# Nanobody mutations at the surface of a carboxymuconolactone decarboxylase family protein

Target, from a Chloroflexota bacterium: MTQQTEEESPIRALLGDVAPRLADLTEEVVVDQLWEHEGGISKRDRSFMTVATLTALYRTEQLRAHIGMALENGVTREEIGEIITHMAAYAGWPCAVNAAIVAGEVYEELDG

Starting nanobody: QVQLQESGGGLVQAGGSLRLSCAASGRTLNNYIVGWFRQAPGKEREFVAAVIVREGRTYNADSVKGRFTISRDNAKNTVSLQMNSLKPEDTAVYYCAAVPQYKLYSRPWSYWGQGTQVTVSS

Co-folded model of the target and the binder:
């Protein structure tokens, strides 16, 4: 346990100097208490909602991370495309086009 | 999938400079976040600097701000740490680490090098 937890997370490395409490809360609340919560909705369902929300809010950097996380949580590339397409109708066409471009970039990285 | 190898460590007098390099094989680092960490004897590993390779955006720990500069060389598939104005307290084993940019929220960092020793003498 302690050996594998001695490593600093990527989010702590990026935020720790500027906003150390935000880094702490991100790990403690968002990761440990929200995403790792057993029961209720699945990680897959959480990823559906998160990708849709970040698409709508035009949050390109966070969307990039969460498309990758969605794939790890069992959301398929086809499903990501359907989420994005759905959001064009409810959040606007430009944010959906942006999200599709971001998804393509993630897929290109994964495919090598 | 990616393998990291540090180089450039050694012995240097206080006030001197060293340049560490982290070479990657297996995959290009373009879609990775790459960081440098250090661990002095008897102390916990601490963050030194990081770069989002695709964007070139860098982050430095306060303890090294102004003295260390992290940079990327996409052609050589390397990330470097230029260390200036070295102090004895900078003595440590320096490690590079990488994580795919899409795994930003994961714990821990996905790949680590073996480390390179930096010793700063008075």
């Amino acid at each position: 346990m302690t050996q594998q937890t001695e490593e600093e997370s990527p989010i702590r490395a990026l935020l720790g100097d500027v906003a150390p409490r935000l880094a702490d809360l991100t790990e403690e609340v968002v990761v440990d208490q929200l995403w790792e919560h057993e029961g209720g909705i699945s990680k897959r369902d959480r990823s559906f909602m998160t990708v849709a929300t970040l698409t709508a809010l035009y949050r390109t950097e966070q969307l990039r991370a969460h498309i990758g996380m969605a794939l790890e949580n069992g959301v398929t590339r086809e499903e990501i495309g359907e989420i994005i397409t759905h959001m064009a109708a409810y959040a606007g066409w430009p944010c959906a086009v942006n999200a599709a471009i971001v998804a393509g970039e993630v897929y290109e990285e994964l495919d090598g | 999938q990616v393998q990291l190898q540090e180089s450039g460590g050694g012995l240097v007098q206080a006030g001197g400079s060293l340049r560490l390099s982290c070479a990657a094989s297996g995959r290009t680092l373009n879609n990775y976040i790459v960081g440098w960490f250090r661990q002095a004897p008897g102390k916990e590993r601490e963050f030194v600097a990081a770069v989002i390779v695709r964007e070139g955006r860098t982050y430095n720990a306060d303890s090294v701000k102004g003295r260390f500069t992290i940079s990327r060389d996409n052609a050589k598939n390397t990330v470097s740490l230029q260390m200036n104005s070295l102090k004895p307290e900078d003595t440590a084993v320096y490690y590079c680490a990488a994580v795919p940019q899409y795994k930003l929220y994961s714990r821990p960092w996905s790949y680590w090098g073996q480390g390179t020793q930096v010793t700063v003498s008075s």

The site is mostly helical. Target Pro10, Ile11, Ala13 and Leu14 form a nonpolar patch beside a loop containing Glu8, while a nearby helix runs from Glu61 through Arg64 to Glu72. Further acidic residues, including Glu27, Asp32 and Glu109, border the site. Numbering is sequential along each chain and follows no antibody scheme.

All structures and effects on binding are computed from a model's assessment of the interface, and none is measured. Each mutant is compared with the parent sequence, the best design up to that point, and all mutations are in the nanobody.

## The CDR loops around target Leu14 and Arg64

Tyrosine 59 to valine with leucine 104 to isoleucine is predicted to be favorable for binding. In CDR2, the smaller Val59 still rests on target Leu14. In CDR3, Ile104 trades contact with target Pro10 for Leu14, keeps Ile11 and adds a backbone hydrogen bond to it. The branched side chain may fit this patch better, although either mutation could be responsible. Both enter the parent sequence.

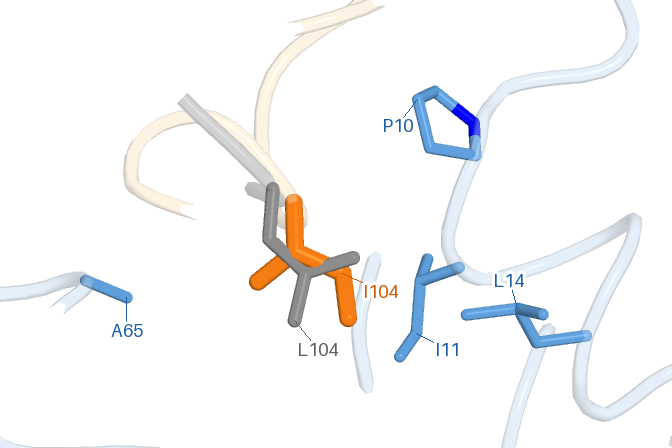
Leucine 104 to isoleucine beside target Pro10, Ile11, Leu14 and Ala65, with the old side chain gray, the new one orange and target residues blue. Dashes in these pictures mark polar contacts in a single prediction; the text goes by what most predictions agree on, which may be fewer bonds.

With arginine 54 to glutamate and tryptophan 109 to glutamine, modelled binding falls far below that of the parent sequence. Arg54 in CDR2 lies against the like-charged target Arg64, while Trp109 in CDR3 covers target Pro10 and hydrogen-bonds to the Glu8 backbone. The mutant cannot be placed reliably on the target, so its contacts are unknown. Loss of the large aromatic ring is one plausible cause.

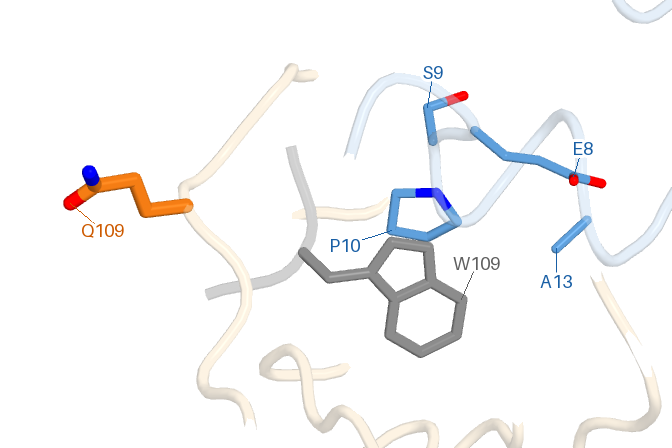
Tryptophan 109 to glutamine, overlaid on the earlier pose near target Glu8, Ser9, Pro10 and Ala13.

The mutant carrying isoleucine 33 to serine and glutamine 101 to arginine is expected to bind more strongly than the parent sequence. Ser33 in CDR1 all but loses the contact with target Leu14. In CDR3, Arg101 replaces a hydrogen bond to target Glu61 with a salt bridge to Glu109, despite lying against Arg64. The new charge pair may outweigh the lost packing. Both mutations are retained.

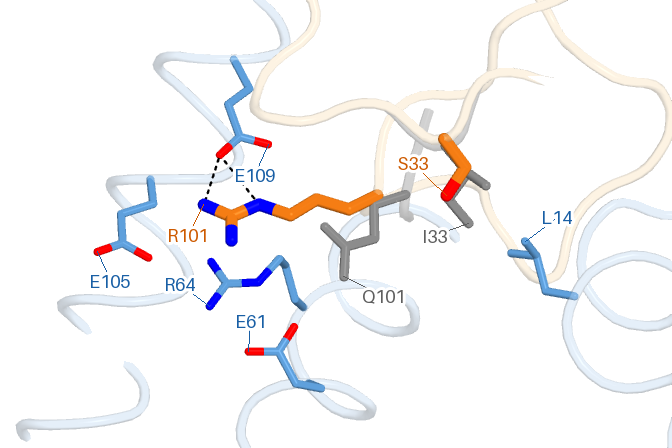
Glutamine 101 to arginine and isoleucine 33 to serine, with target Leu14, Glu61, Arg64 and Glu109.

Serine 33 to isoleucine with proline 108 to alanine has a favorable predicted effect. The reversion restores nonpolar packing on target Leu14, whereas CDR3 position 108 only grazes the target with either residue. The pose shifts, and binder Ile52 also returns to Leu14. Better coverage of this leucine may explain the gain, though removing the proline could also relax the loop. This mutant becomes the parent sequence.

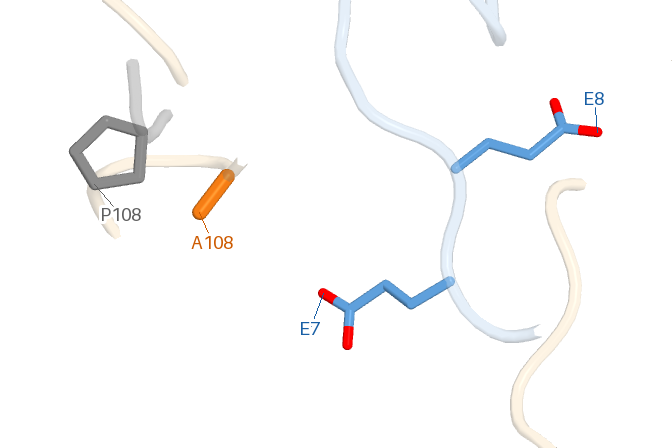
Proline 108 to alanine near target Glu7 and Glu8.

## CDR3 along the Glu61–Glu72 helix

Asparagine 31 to threonine with tyrosine 102 to valine underperforms the parent sequence by a wide margin in predicted binding. Thr31 in CDR1 still touches target Glu109 but lacks the hydrogen bond made by asparagine. Tyr102 spans target Ala65, Gly68, Met69 and Glu72, whereas valine reaches only Gly68. A glycine leaves a flat opening on a helix, which a broad ring probably fills better than a short side chain.

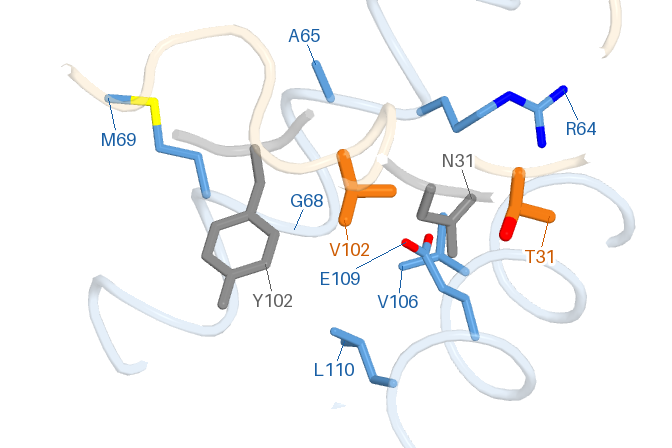
Tyrosine 102 to valine and asparagine 31 to threonine, with target Ala65, Gly68, Met69 and Glu109.

With arginine 101 to glutamine and tyrosine 102 to methionine, the nanobody is expected to bind less strongly. Arg101, which in the current parent sequence forms a salt bridge with target Glu61, gives way to a neutral hydrogen bond. Met102 keeps target Ala65 and Gly68 and reaches Leu110, but leaves Met69 and Glu72. The loss of either the charge or the ring could account for the decline.

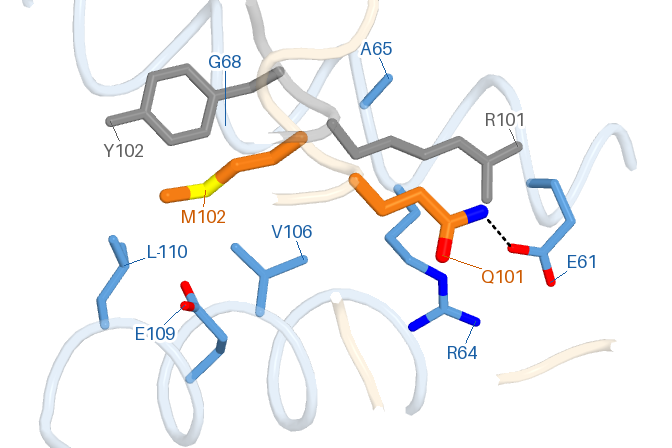
Tyrosine 102 to methionine and arginine 101 to glutamine, with target Glu61, Arg64, Ala65, Gly68 and Leu110.

## The Ile11–Leu14 patch and its surroundings

Valine 59 to tryptophan with isoleucine 104 to methionine is computed to be strongly unfavorable. Trp59 stays on target Leu14 and adds a hydrogen bond to its backbone. Met104, however, leaves Ile11 and Leu14 for target Ala65, and binder Ile52 also loses Leu14. The added hydrogen bond apparently cannot offset the uncovering of the patch.

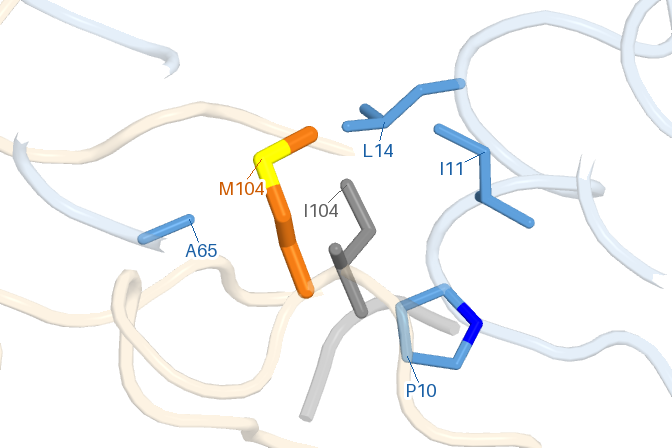
Isoleucine 104 to methionine among target Pro10, Ile11, Leu14 and Ala65.

For arginine 27 to tryptophan with isoleucine 52 to asparagine, predicted binding falls well short of the parent sequence. Arg27 in CDR1 only brushes target Leu110, and Ile52 in CDR2 packs against Leu14. Neither replacement holds a stable contact. A polar amide is a poor partner for leucine, which points toward position 52, although binder Arg54 also loses its salt bridge to target Glu109.

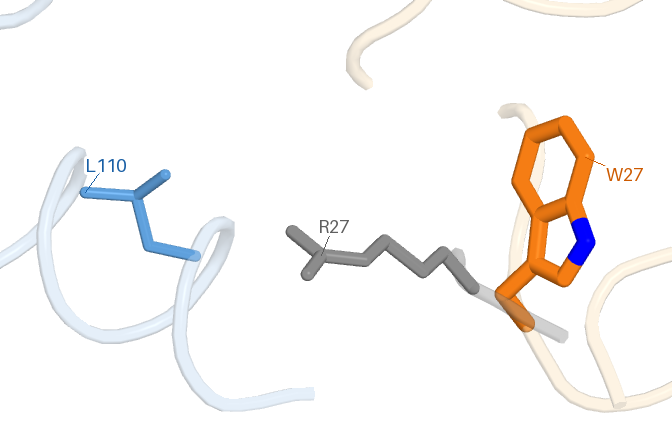
Arginine 27 to tryptophan near target Leu110.

The mutant with isoleucine 33 to arginine and arginine 101 to glutamate binds more weakly in the model. Arg33 maintains contact with target Leu14 but brings a charge to a nonpolar surface. Glu101 loses the salt bridge to target Glu61 and scarcely reaches Ala65, as might be expected of an acid in acidic surroundings. Binder Ile104 also loses target Ile11.

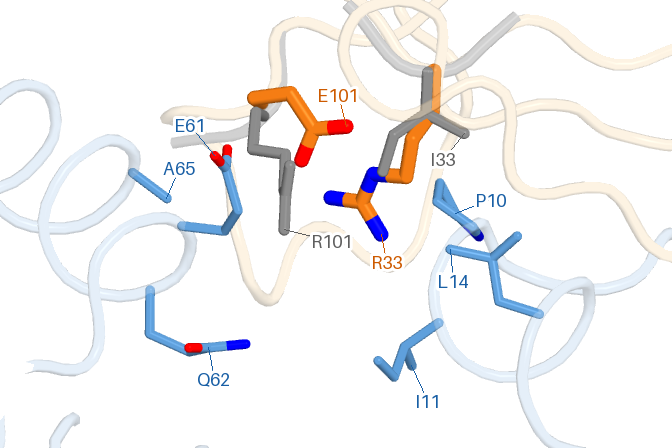
Arginine 101 to glutamate and isoleucine 33 to arginine, with target Ile11, Leu14, Glu61 and Ala65.

Isoleucine 52 to proline with isoleucine 104 to valine has a large unfavorable effect on predicted binding. Both isoleucines pack on target Leu14, and Ile104 also on Ile11, but their replacements only skim these residues. Valine keeps the branching of isoleucine with one carbon fewer, so reach may matter at position 104. Proline could separately distort CDR2.

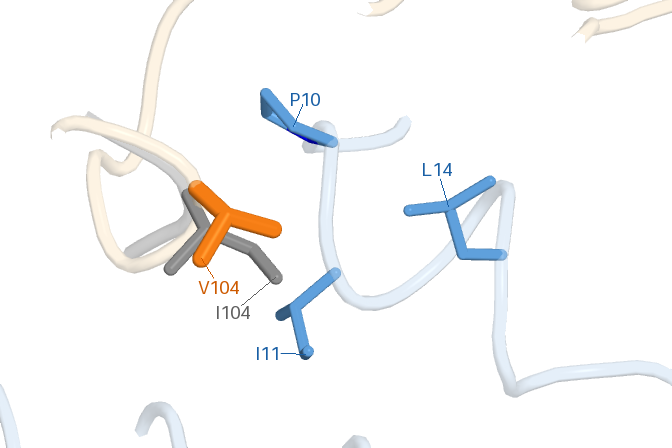
Isoleucine 104 to valine beside target Pro10, Ile11 and Leu14.

With isoleucine 33 to threonine and tyrosine 105 to tryptophan, modelled binding underperforms the parent sequence. Thr33 no longer holds target Leu14. Tyr105 in CDR3 sits among target Ile11, Thr26, Val30, Val31 and Met69, whereas tryptophan lies against Leu15 and Ala65 instead. The larger ring seems to fit this largely nonpolar pocket less well.

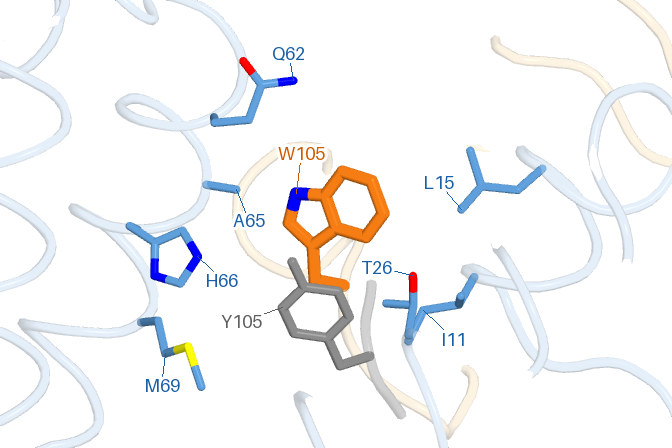
Tyrosine 105 to tryptophan, with target Ile11, Leu15, Thr26, Ala65 and Met69.

## The acidic rim and the CDR3 tyrosines

The asparagine 31 to aspartate mutant is expected to bind about as strongly as the parent sequence, which is kept. Asp31 stays against target Glu109 but exchanges a hydrogen bond for a like-charge approach. Binder Arg54 loses its salt bridge to Glu109, while Arg27 gains a hydrogen bond to that residue's backbone. The bond made by Asn31 thus appears dispensable.

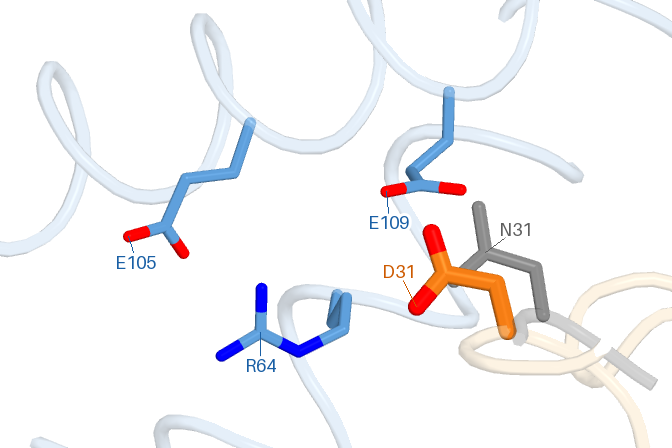
Asparagine 31 to aspartate near target Arg64, Glu105 and Glu109.

Lysine 103 to arginine with serine 106 to asparagine, both in CDR3, is predicted to be favorable. Lys103 hardly reaches target Glu72, whereas the longer arginine packs against it and forms a salt bridge. Position 106 remains at the fringe of target Ser9 and Pro10, making the arginine the likelier contributor. Both join the parent sequence.

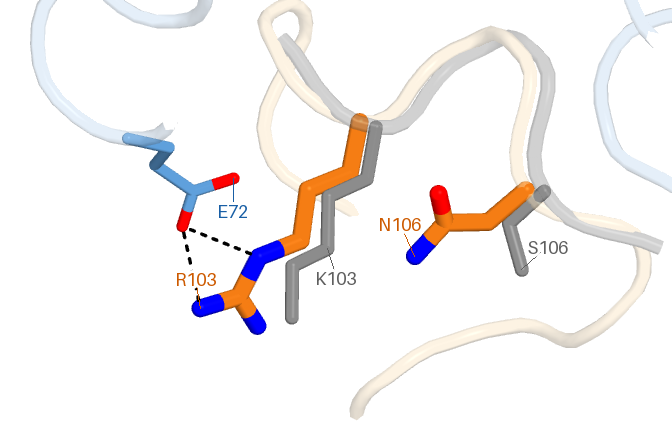
Lysine 103 to arginine and serine 106 to asparagine, with target Glu72.

Alanine 50 to arginine with tyrosine 105 to isoleucine trails the parent sequence badly in computed binding. Ala50 in CDR2 only grazes target Leu14, while Arg50 hydrogen-bonds to the Ala13 backbone and pairs with Asp17. Ile105 touches target His66 and Met69 but gives up Ile11, Thr26, Val30, Val31 and Trp35, and the pose shifts. The new polar contacts probably cannot compensate for the emptied pocket.

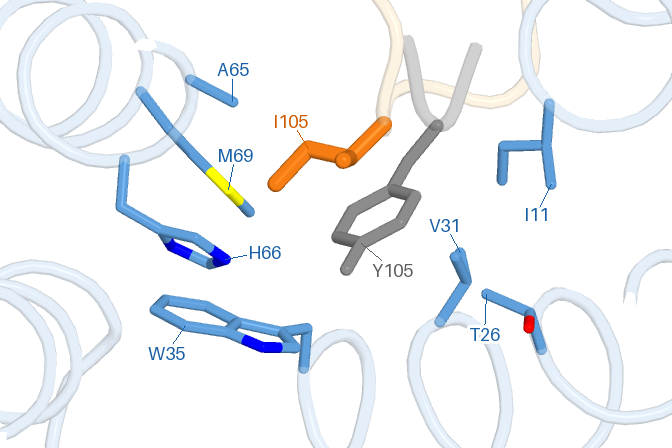
Tyrosine 105 to isoleucine among target Ile11, Thr26, Val31, Trp35, His66 and Met69.

The asparagine 31 to glycine mutant is expected to bind more strongly and becomes the parent sequence. Glycine gives up the hydrogen bond and nearly all contact with target Glu109. In neighboring CDR2, however, Arg54 gains a salt bridge to target Glu105, and Glu55 gains one to target Arg64. Removing the side chain may give these residues room to pair.

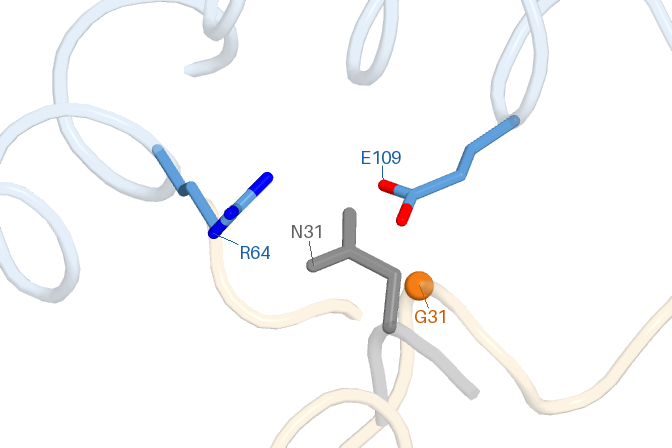
Asparagine 31 to glycine near target Arg64 and Glu109.

Valine 59 to methionine with tyrosine 102 to phenylalanine is unfavorable for predicted binding. Met59 still contacts target Leu14, and Phe102 covers the same Gly68, Met69, Glu72 and Leu110 as tyrosine. Binder Glu55 loses its salt bridge to target Arg64, but the contacts at the mutated positions do not explain the decline.

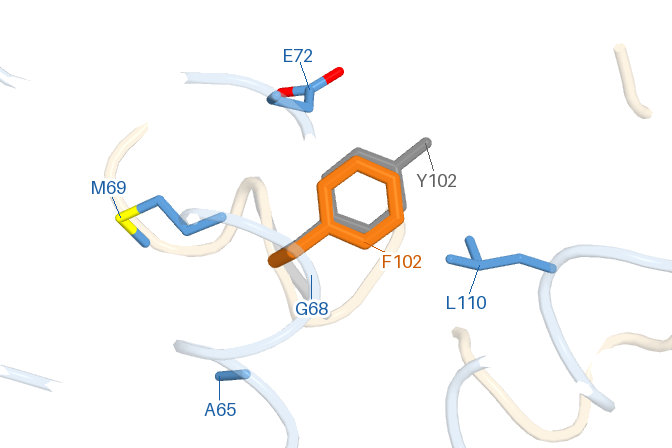
Tyrosine 102 to phenylalanine, with target Gly68, Met69, Glu72 and Leu110.

## The resulting interface

The best design carries Gly31, Val59, Arg101, Arg103, Ile104, Asn106 and Ala108. Its interface is modelled with confidence, and its predicted binding is far better than that of the starting nanobody.

Final sequence: QVQLQESGGGLVQAGGSLRLSCAASGRTLNGYIVGWFRQAPGKEREFVAAVIVREGRTVNADSVKGRFTISRDNAKNTVSLQMNSLKPEDTAVYYCAAVPRYRIYNRAWSYWGQGTQVTVSS

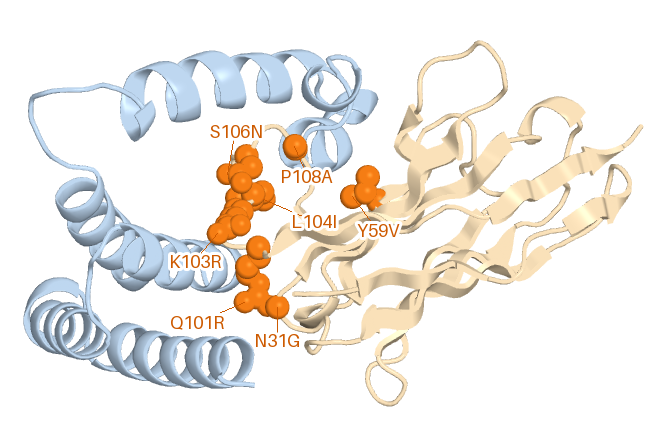
The final complex, with the target pale blue, the nanobody pale orange and side chains that differ from the start as orange spheres.

## What the target wants from a binder

The predictions favor medium-sized, branched nonpolar side chains around target Ile11 and Leu14, supplied by binder Ile33, Val59 and Ile104, with Ile52 retained nearby. They also favor aromatic rings in CDR3: Tyr102 over target Gly68 and Met69, Tyr105 in the pocket lined by Ile11, Val30, Val31 and Trp35, and Trp109 on Pro10. Most mutations were made in pairs, so these individual preferences are inferences.

On the acidic rim, the models favor arginines, with binder Arg101 pairing with target Glu109 or Glu61, Arg103 with Glu72, and Arg54 with Glu105 and Glu109. Binder Arg107, which was never varied, pairs with Glu27 and Asp32. Glycine is preferred at binder position 31, the only gain traced to a single mutation.

The predictions argue against shrinking the CDR3 aromatics, enlarging Tyr105, shortening or unbranching Ile104, and placing an acid at binder position 101. They also disfavor gaining polar contacts at the expense of the nonpolar core.